# Fitting an antibody to a VOC family protein

The surface this antibody covers is a patch of strands, neighbouring loops and a bit of helix, where aromatic side chains lie close to charged ones. It belongs to a VOC family protein from Streptosporangiaceae, and the sequence shown may be just one domain. All structures and binding effects here come from computation, and none is a laboratory measurement.

Target: MTLGITHLVHANVVCADFDRSFDFYTRVLGARLIGRVFEFDAAADFQAILDVTGSVRCKAALLTWSDDDAATYLDLLCFADERGEPVPRTAKQPGLARLGLRVRDMTATLARIREHDVPVVAGPVTLTPMPGRHRHVLTIRDPDGTMLNLMEFPELGSGRG

Starting antibody Fv: VH: QVQLVETGGGLVQPGGSLRLSCEASEIIIADYEMTWVRQAPGKGLEWVSLISLYAHTSLSDSLKGRFTVSRDNSKNTMNLEMNSLRAGDTAVYYCARVDLRLGDGMDVWGQGTTVTVSS VL: AIQLTQSPSSLSASVGDRVTITCQATHDIRNNLNWYQQKPGKAPKLLIYDASKLHTGVPSRFSGSGFGTTFTFTISSLQPEDIATYFCHQLENDVMIFGPGTKVEIK

In silico complex, binder last:
Amino acid sequence: MTLGITHLVHANVVCADFDRSFDFYTRVLGARLIGRVFEFDAAADFQAILDVTGSVRCKAALLTWSDDDAATYLDLLCFADERGEPVPRTAKQPGLARLGLRVRDMTATLARIREHDVPVVAGPVTLTPMPGRHRHVLTIRDPDGTMLNLMEFPELGSGRG
Amino acid sequence: QVQLVETGGGLVQPGGSLRLSCEASEIIIADYEMTWVRQAPGKGLEWVSLISLYAHTSLSDSLKGRFTVSRDNSKNTMNLEMNSLRAGDTAVYYCARVDLRLGDGMDVWGQGTTVTVSS
Amino acid sequence: AIQLTQSPSSLSASVGDRVTITCQATHDIRNNLNWYQQKPGKAPKLLIYDASKLHTGVPSRFSGSGFGTTFTFTISSLQPEDIATYFCHQLENDVMIFGPGTKVEIK
Repeated sequence: MTLGITHLVHANVVCADFDRSFDFYTRVLGARLIGRVFEFDAAADFQAILDVTGSVRCKAALLTWSDDDAATYLDLLCFADERGEPVPRTAKQPGLARLGLRVRDMTATLARIREHDVPVVAGPVTLTPMPGRHRHVLTIRDPDGTMLNLMEFPELGSGRG
Repeated sequence: QVQLVETGGGLVQPGGSLRLSCEASEIIIADYEMTWVRQAPGKGLEWVSLISLYAHTSLSDSLKGRFTVSRDNSKNTMNLEMNSLRAGDTAVYYCARVDLRLGDGMDVWGQGTTVTVSS
Repeated sequence: AIQLTQSPSSLSASVGDRVTITCQATHDIRNNLNWYQQKPGKAPKLLIYDASKLHTGVPSRFSGSGFGTTFTFTISSLQPEDIATYFCHQLENDVMIFGPGTKVEIK
């Protein structure tokens, strides 16, 4: 008997400044808000599942780039009364390293990135993980240093959305 | 088919108490936000209370201190405790599902349960 | 706190007429506005969400538009079964508000 896992529901990103990160993901990266921004004092159940103690004031947004309700979404979370130091991660550091985000057109993506003065960490480079399969990849960071790979898959046929 | 059924309505004297229950079928109530909405005879819709996605509860300002909303996940129910009832609380009480992906719209409603407060 | 108003409070129109109802918010709510139909003795039914999106199964003669503070609900060709009261609604900061309703009747 397996655990019955069916899919990845979301990735959670903790940010130090909610408005800054919300603006980055929505205005710069084009994410859409699902529902509304939530601001709340975390209930005991929420504190327990996060393995935290004490009074916990939270601000959260569920963000998507998809019209598909089943698609993985980003859960942006801010702990309003705690100051966390960003921990910039290298590719070799164990743990969650980065998020991959698919883009339609790397040329348009680069223009957008430059328009908003987003620093480029690396790329774009073309990777060929197997014959006939190419990826154009650009690395940026979010406002707290979370590494993001912006990825184009140029082999997609005329059925591209 | 997703259904919500309200129970617990009836005739009560001013100052009395009632407990309304909203039972859901074919959905897990904890996966959604849930609300109580009431409608006095011949009047419009009036919001009563909400249980948000993060289990935060809120009530209309005029009802704070008299009403309490809660959820029992093991029974798949939402409950409304109504105390110190007044004639102005006479209404049909609906429970409804709030769906974040439908603009916080209420896409499933119960049939309502009638509360009558009369002396 | 936000308030929603509706105009007109009631109207009477013939089958086939175009019907327009306006909802006004006291501050900018972007597209966060929904429309409901309520027939006598029945629970409300969601028709339009996010100002302009048609809920599943709702006839295409219903439409909505608006952004900010002014929103419009339209029935392009009134049918006998559209006799109902229509409400606008929004949710913000865990507080839910309804407009007062617009009663639609057939002449």

H: and L: mark the antibody's heavy and light chains, and residues without a prefix belong to the target. Numbering runs sequentially along each chain.

In the starting model, H:Glu33, H:Asp104 and L:Asp94 form salt bridges with Arg36. CDR-H2 lies against Phe38, Phe40 and Phe46, while CDR-H3 reaches Ile34, Gly35, Phe38 and Asp69. Each candidate is built on the best design so far and compared with it.

## 1. What does H:L53I do in CDR-H2?

The mutation is expected to help, and it is carried forward. Isoleucine rests against Phe38 as leucine did, while H:Ser52 gains contact with Phe38 and H:Leu100 with Ile34. Branching closer to the backbone may settle the surrounding residues against the target.

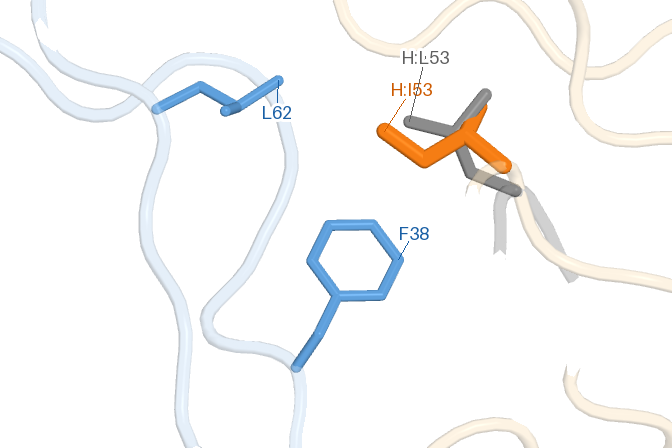
H:L53I near Phe38 and Leu62, with the old side chain gray, the new one orange and target residues blue. The close-ups each come from a single predicted structure, whose polar contacts are dashed; the text counts only contacts that most of the models share.

## 2. How do H:A55G and L:D94N fare together?

This candidate falls far behind in the prediction and is dropped. In CDR-H2, glycine loses alanine's faint contact with Ala43 and Asp45. In CDR-L3, asparagine trades the Arg36 salt bridge for hydrogen bonds to Arg36 and the Glu39 backbone. H:Leu100 also loses Ile34. This candidate cannot tell us which mutation is responsible.

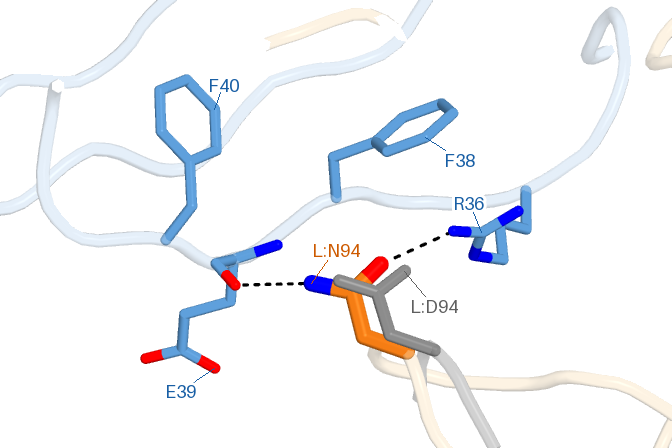
L:D94N beside Arg36, Phe38, Glu39 and Phe40.

## 3. What happens with H:H56F and H:D104N?

The modelled interaction gets stronger, and both mutations stay. Histidine in CDR-H2 touched Phe40, whereas phenylalanine reaches Phe38 too, plausibly because a nonpolar ring suits this aromatic patch. In CDR-H3, asparagine replaces the Arg36 salt bridge with a hydrogen bond and settles against Gly35. The credit belongs to the pair.

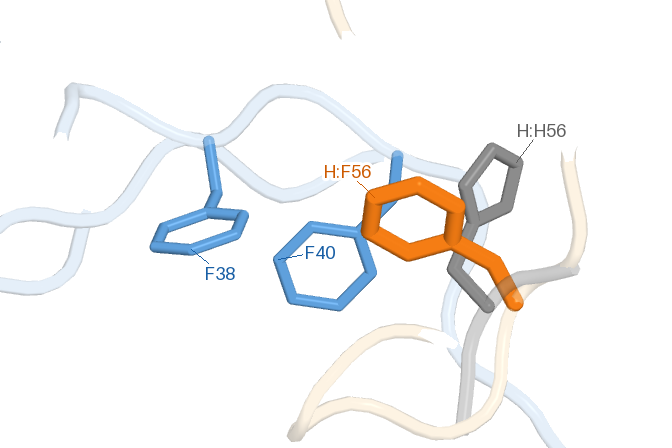
H:H56F beside Phe38 and Phe40.

## 4. What is the effect of H:L100E in CDR-H3?

It is expected to hurt badly and is rejected. Leucine lies against Ile34, Gly35 and Phe38, and its backbone hydrogen-bonds to that of Gly35. With glutamate, the antibody cannot be placed reliably. Burying a charge among nonpolar groups is probably costly.

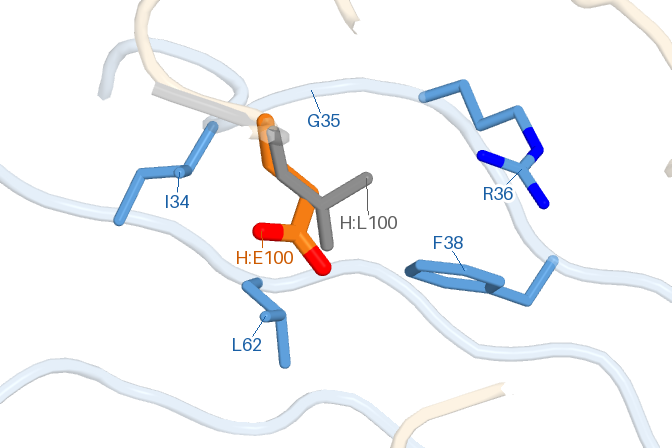
H:L100E near Ile34, Gly35, Arg36 and Phe38.

## 5. What does L:L91V change in CDR-L3?

Valine comes out ahead in the prediction and joins the best design so far. Both residues lean on Arg36, so the contacts do not explain the gain. A shorter side chain may leave the arginine more room among its polar partners.

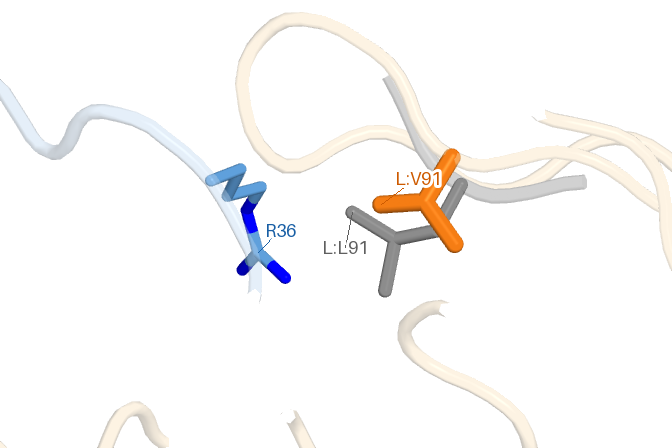
L:L91V next to Arg36.

## 6. How does H:Y54F fare in CDR-H2?

The modelled interaction weakens, so tyrosine stays. Either ring contacts Phe38, Phe40, Phe46 and Ala60. The missing hydroxyl may offer a better fit or a polar interaction, although no hydrogen bond from it is identified.

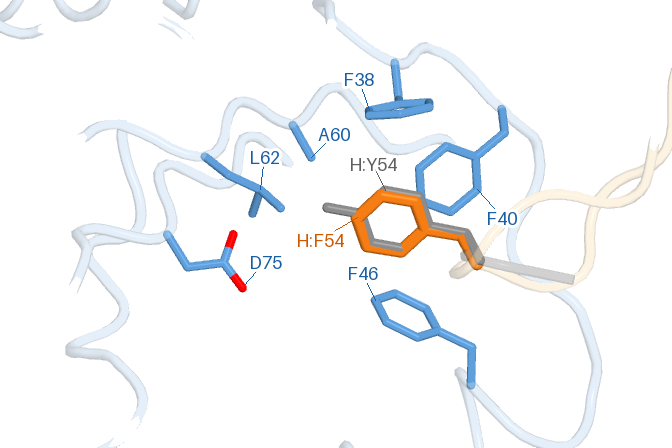
H:Y54F among Phe38, Phe40, Phe46, Ala60 and Asp75.

## 7. What follows from H:L100Y?

The candidate lands far behind in the prediction and is discarded. Tyrosine keeps leucine's contacts with Ile34, Gly35 and Phe38, including the backbone hydrogen bond. However, neighbouring H:Arg101 loses its hydrogen bond to the Asp69 backbone. The bulky ring may shift CDR-H3, which, together with the glutamate result, suggests that both size and nonpolar character matter here.

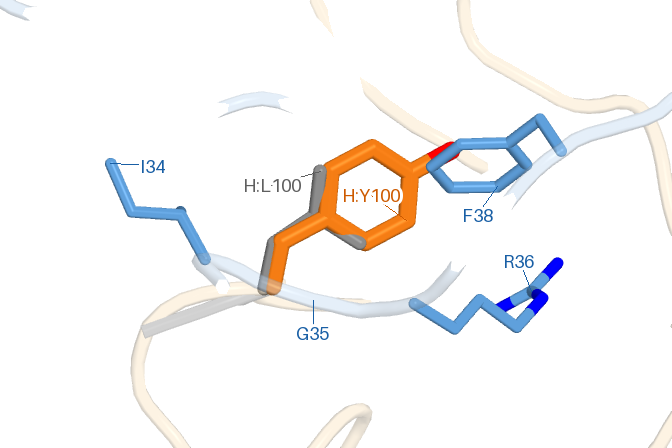
H:L100Y near Ile34, Gly35, Arg36 and Phe38.

## 8. What about H:Y54F with H:A55G?

Together they are expected to hurt, and neither is kept. Phenylalanine retains tyrosine's partners, and glycine grazes Ala43 as alanine did, but H:Arg101 loses its hydrogen bond to Asp69. H:Y54F alone also fell behind, so the missing hydroxyl could account for the result.

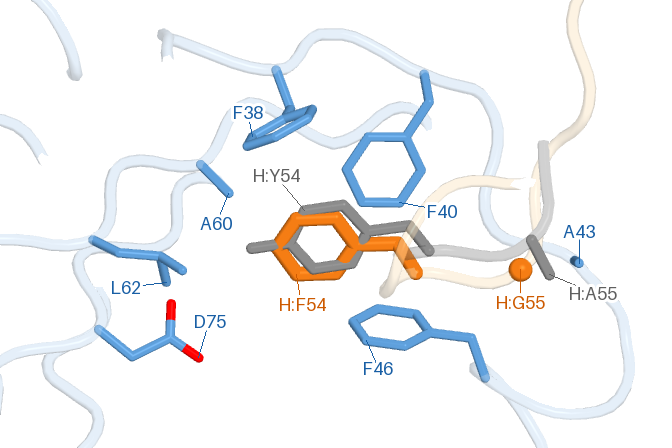
H:Y54F and H:A55G near Phe38, Phe40, Ala43 and Phe46.

## 9. Where does H:Y54I leave the design?

It ends up far behind in the prediction and is set aside. Tyrosine spans Phe38, Phe40, Phe46 and Ala60, but isoleucine yields no dependable model of the complex. A short, branched side chain probably cannot fill the space of a flat ring.

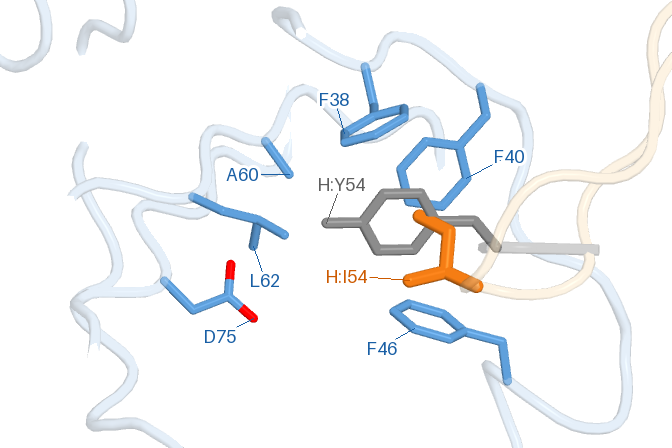
H:Y54I among Phe38, Phe40, Phe46 and Ala60.

## 10. How does H:N104Y play out in CDR-H3?

A large loss is predicted, so asparagine remains. It sits against Gly35 and hydrogen-bonds to Arg36, whereas with tyrosine the antibody's position becomes uncertain. The ring may be too large for a spot that accommodates aspartate or asparagine.

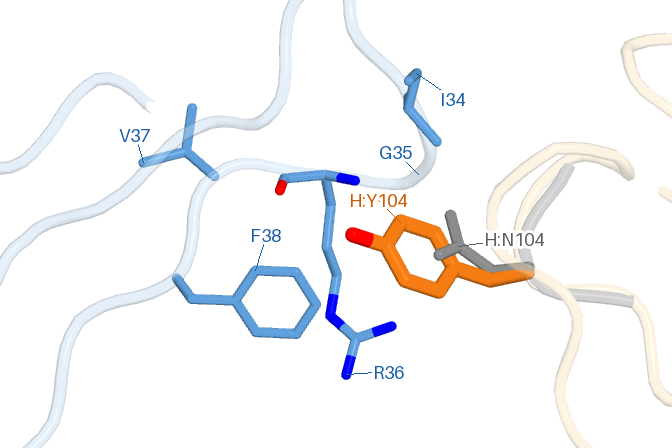
H:N104Y laid onto the earlier design's pose, near Gly35, Arg36 and Val37.

## 11. What does H:S52N do in CDR-H2?

The modelled interaction stays about the same, and serine is retained. Asparagine turns a glancing contact with Phe38 into a firmer one. H:Ile53, whose contact with that ring had faded, regains it, but H:Phe56 loses it. These shifts may cancel out.

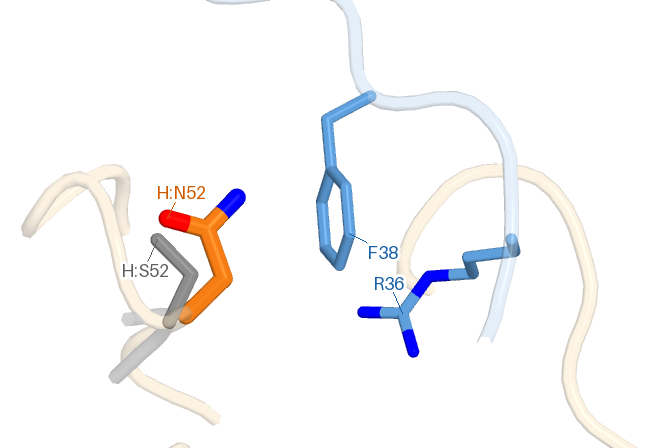
H:S52N near Arg36 and Phe38.

## 12. What comes of L:R30E in CDR-L1?

The prediction hardly moves, and the mutation is not adopted. Neither arginine nor glutamate makes lasting contact with the target, which probably explains why reversing the charge matters so little.

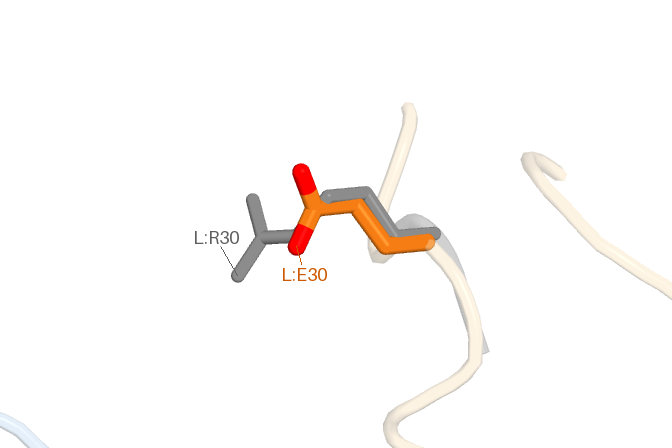
L:R30E, with no target residue close enough to be drawn.

## 13. What happens with H:Y54L?

The modelled interaction gets much weaker, so tyrosine stays again. Leucine still touches Phe38 and Phe40 but loses Phe46 and Ala60. Both aliphatic replacements cost more than phenylalanine, suggesting that the ring's shape and reach matter most, with the hydroxyl adding something further.

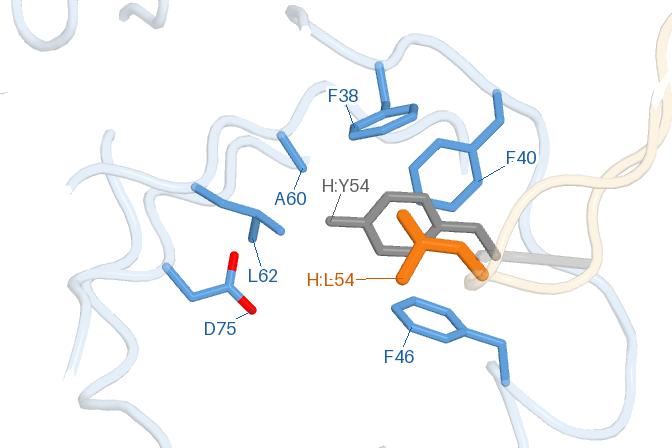
H:Y54L among Phe38, Phe40, Phe46 and Ala60.

## 14. How does H:R101V affect CDR-H3?

Valine is expected to hurt and is left out. Arginine lies along Ile34 and Asp69 and hydrogen-bonds to the Asp69 backbone, while valine only touches Asp69. This acidic target loop seems to suit a long, positively charged hydrogen-bond donor.

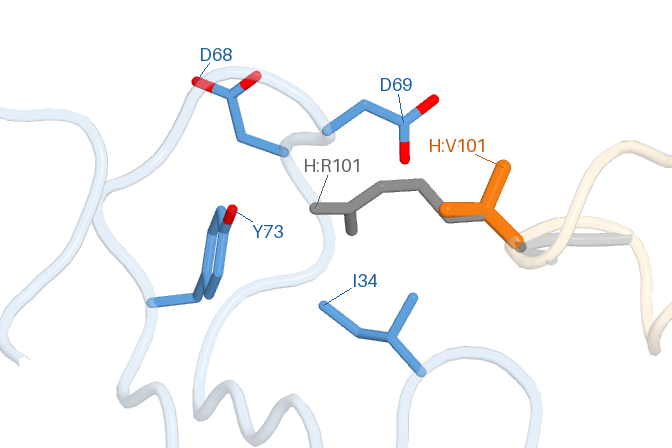
H:R101V near Ile34, Asp68, Asp69 and Tyr73.

## 15. What does L:D94N do by itself?

It comes out about level in the prediction, and aspartate is kept. Hydrogen bonds to Arg36 and the Glu39 backbone replace the salt bridge, and H:Asn104 now also leans on Arg36. These contacts may offset the lost charge pairing.

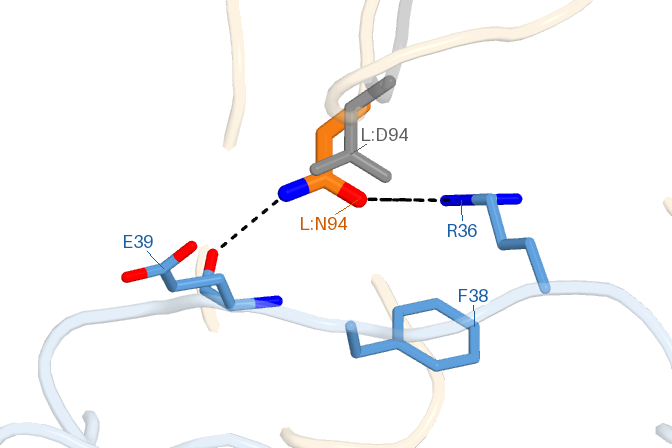
L:D94N beside Arg36, Phe38 and Glu39.

## 16. And H:A55G by itself?

Little change is expected, so alanine stays. Glycine gives up only a faint contact with Ala43. Neither mutation from candidate 2 reproduces that large loss alone. They may interact badly, or the mutations adopted since then may cushion them.

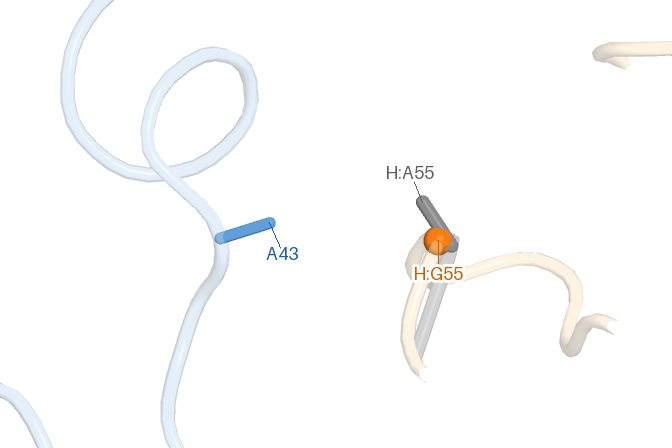
H:A55G near Ala43.

## 17. How do H:S52N and H:Y54F combine?

The pair comes out behind in the prediction and is not kept. Asparagine and H:Ile53 gain contact with Phe38 while H:Phe56 loses it, as in candidate 11. Phenylalanine at H:54 keeps tyrosine's partners, but H:Arg101 loses its hydrogen bond to Asp69. Given the single-mutation results, H:Y54F is the likelier cause.

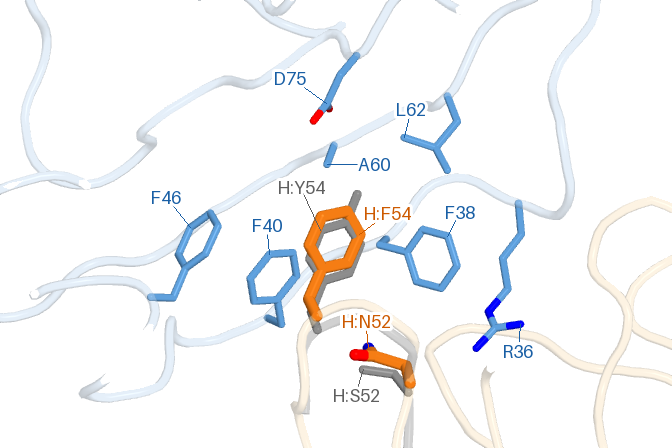
H:S52N and H:Y54F near Arg36, Phe38, Phe40 and Phe46.

## The resulting design

The best design overall is candidate 5, carrying H:L53I, H:H56F, H:D104N and L:L91V. It comes out far ahead of the starting antibody in the prediction, with moderate confidence in the modelled interface.

Final antibody Fv: VH: QVQLVETGGGLVQPGGSLRLSCEASEIIIADYEMTWVRQAPGKGLEWVSLISIYAFTSLSDSLKGRFTVSRDNSKNTMNLEMNSLRAGDTAVYYCARVDLRLGNGMDVWGQGTTVTVSS VL: AIQLTQSPSSLSASVGDRVTITCQATHDIRNNLNWYQQKPGKAPKLLIYDASKLHTGVPSRFSGSGFGTTFTFTISSLQPEDIATYFCHQVENDVMIFGPGTKVEIK

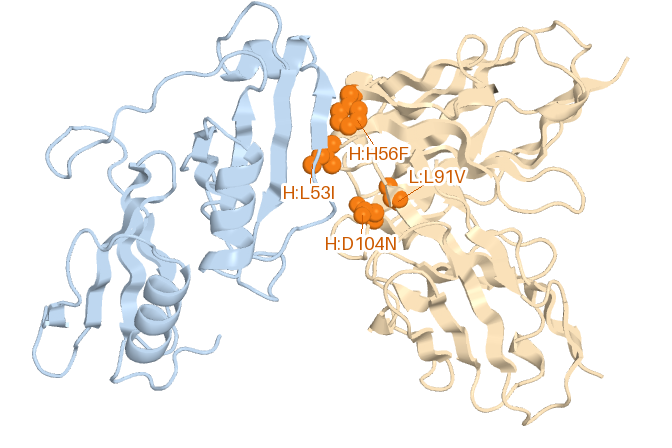
The whole final complex, with the target pale blue, the antibody pale orange and side chains that differ from the start as orange spheres.

## What this target wants from a binder

On the patch formed by Phe38, Phe40, Phe46 and Ala60, the predictions favor aromatic rings. Tyrosine leads every alternative tried at H:54. Phenylalanine at H:56 fits alongside it, though its gain was seen only together with H:D104N. Nearby, isoleucine is preferred to leucine at H:53.

Along Ile34 and Gly35, they favor a medium-sized nonpolar residue, H:Leu100, whose backbone also bonds to the target. Beside it, the long H:Arg101 reaches Asp69.

Around Arg36, they favor compact polar partners and a small nonpolar support: salt bridges from H:Glu33 and L:Asp94, a hydrogen bond from H:Asn104, and contact from L:Val91. Not every partner needs a charge, since asparagine at L:94 does about as well in the final design's setting.

The predictions argue against losing the ring or hydroxyl at H:54, placing glutamate at H:100, fitting a bulky tyrosine at H:100 or H:104, and shortening H:101 to valine. H:52, H:55 and L:30 tolerate the single mutations tried, but combinations need their own check.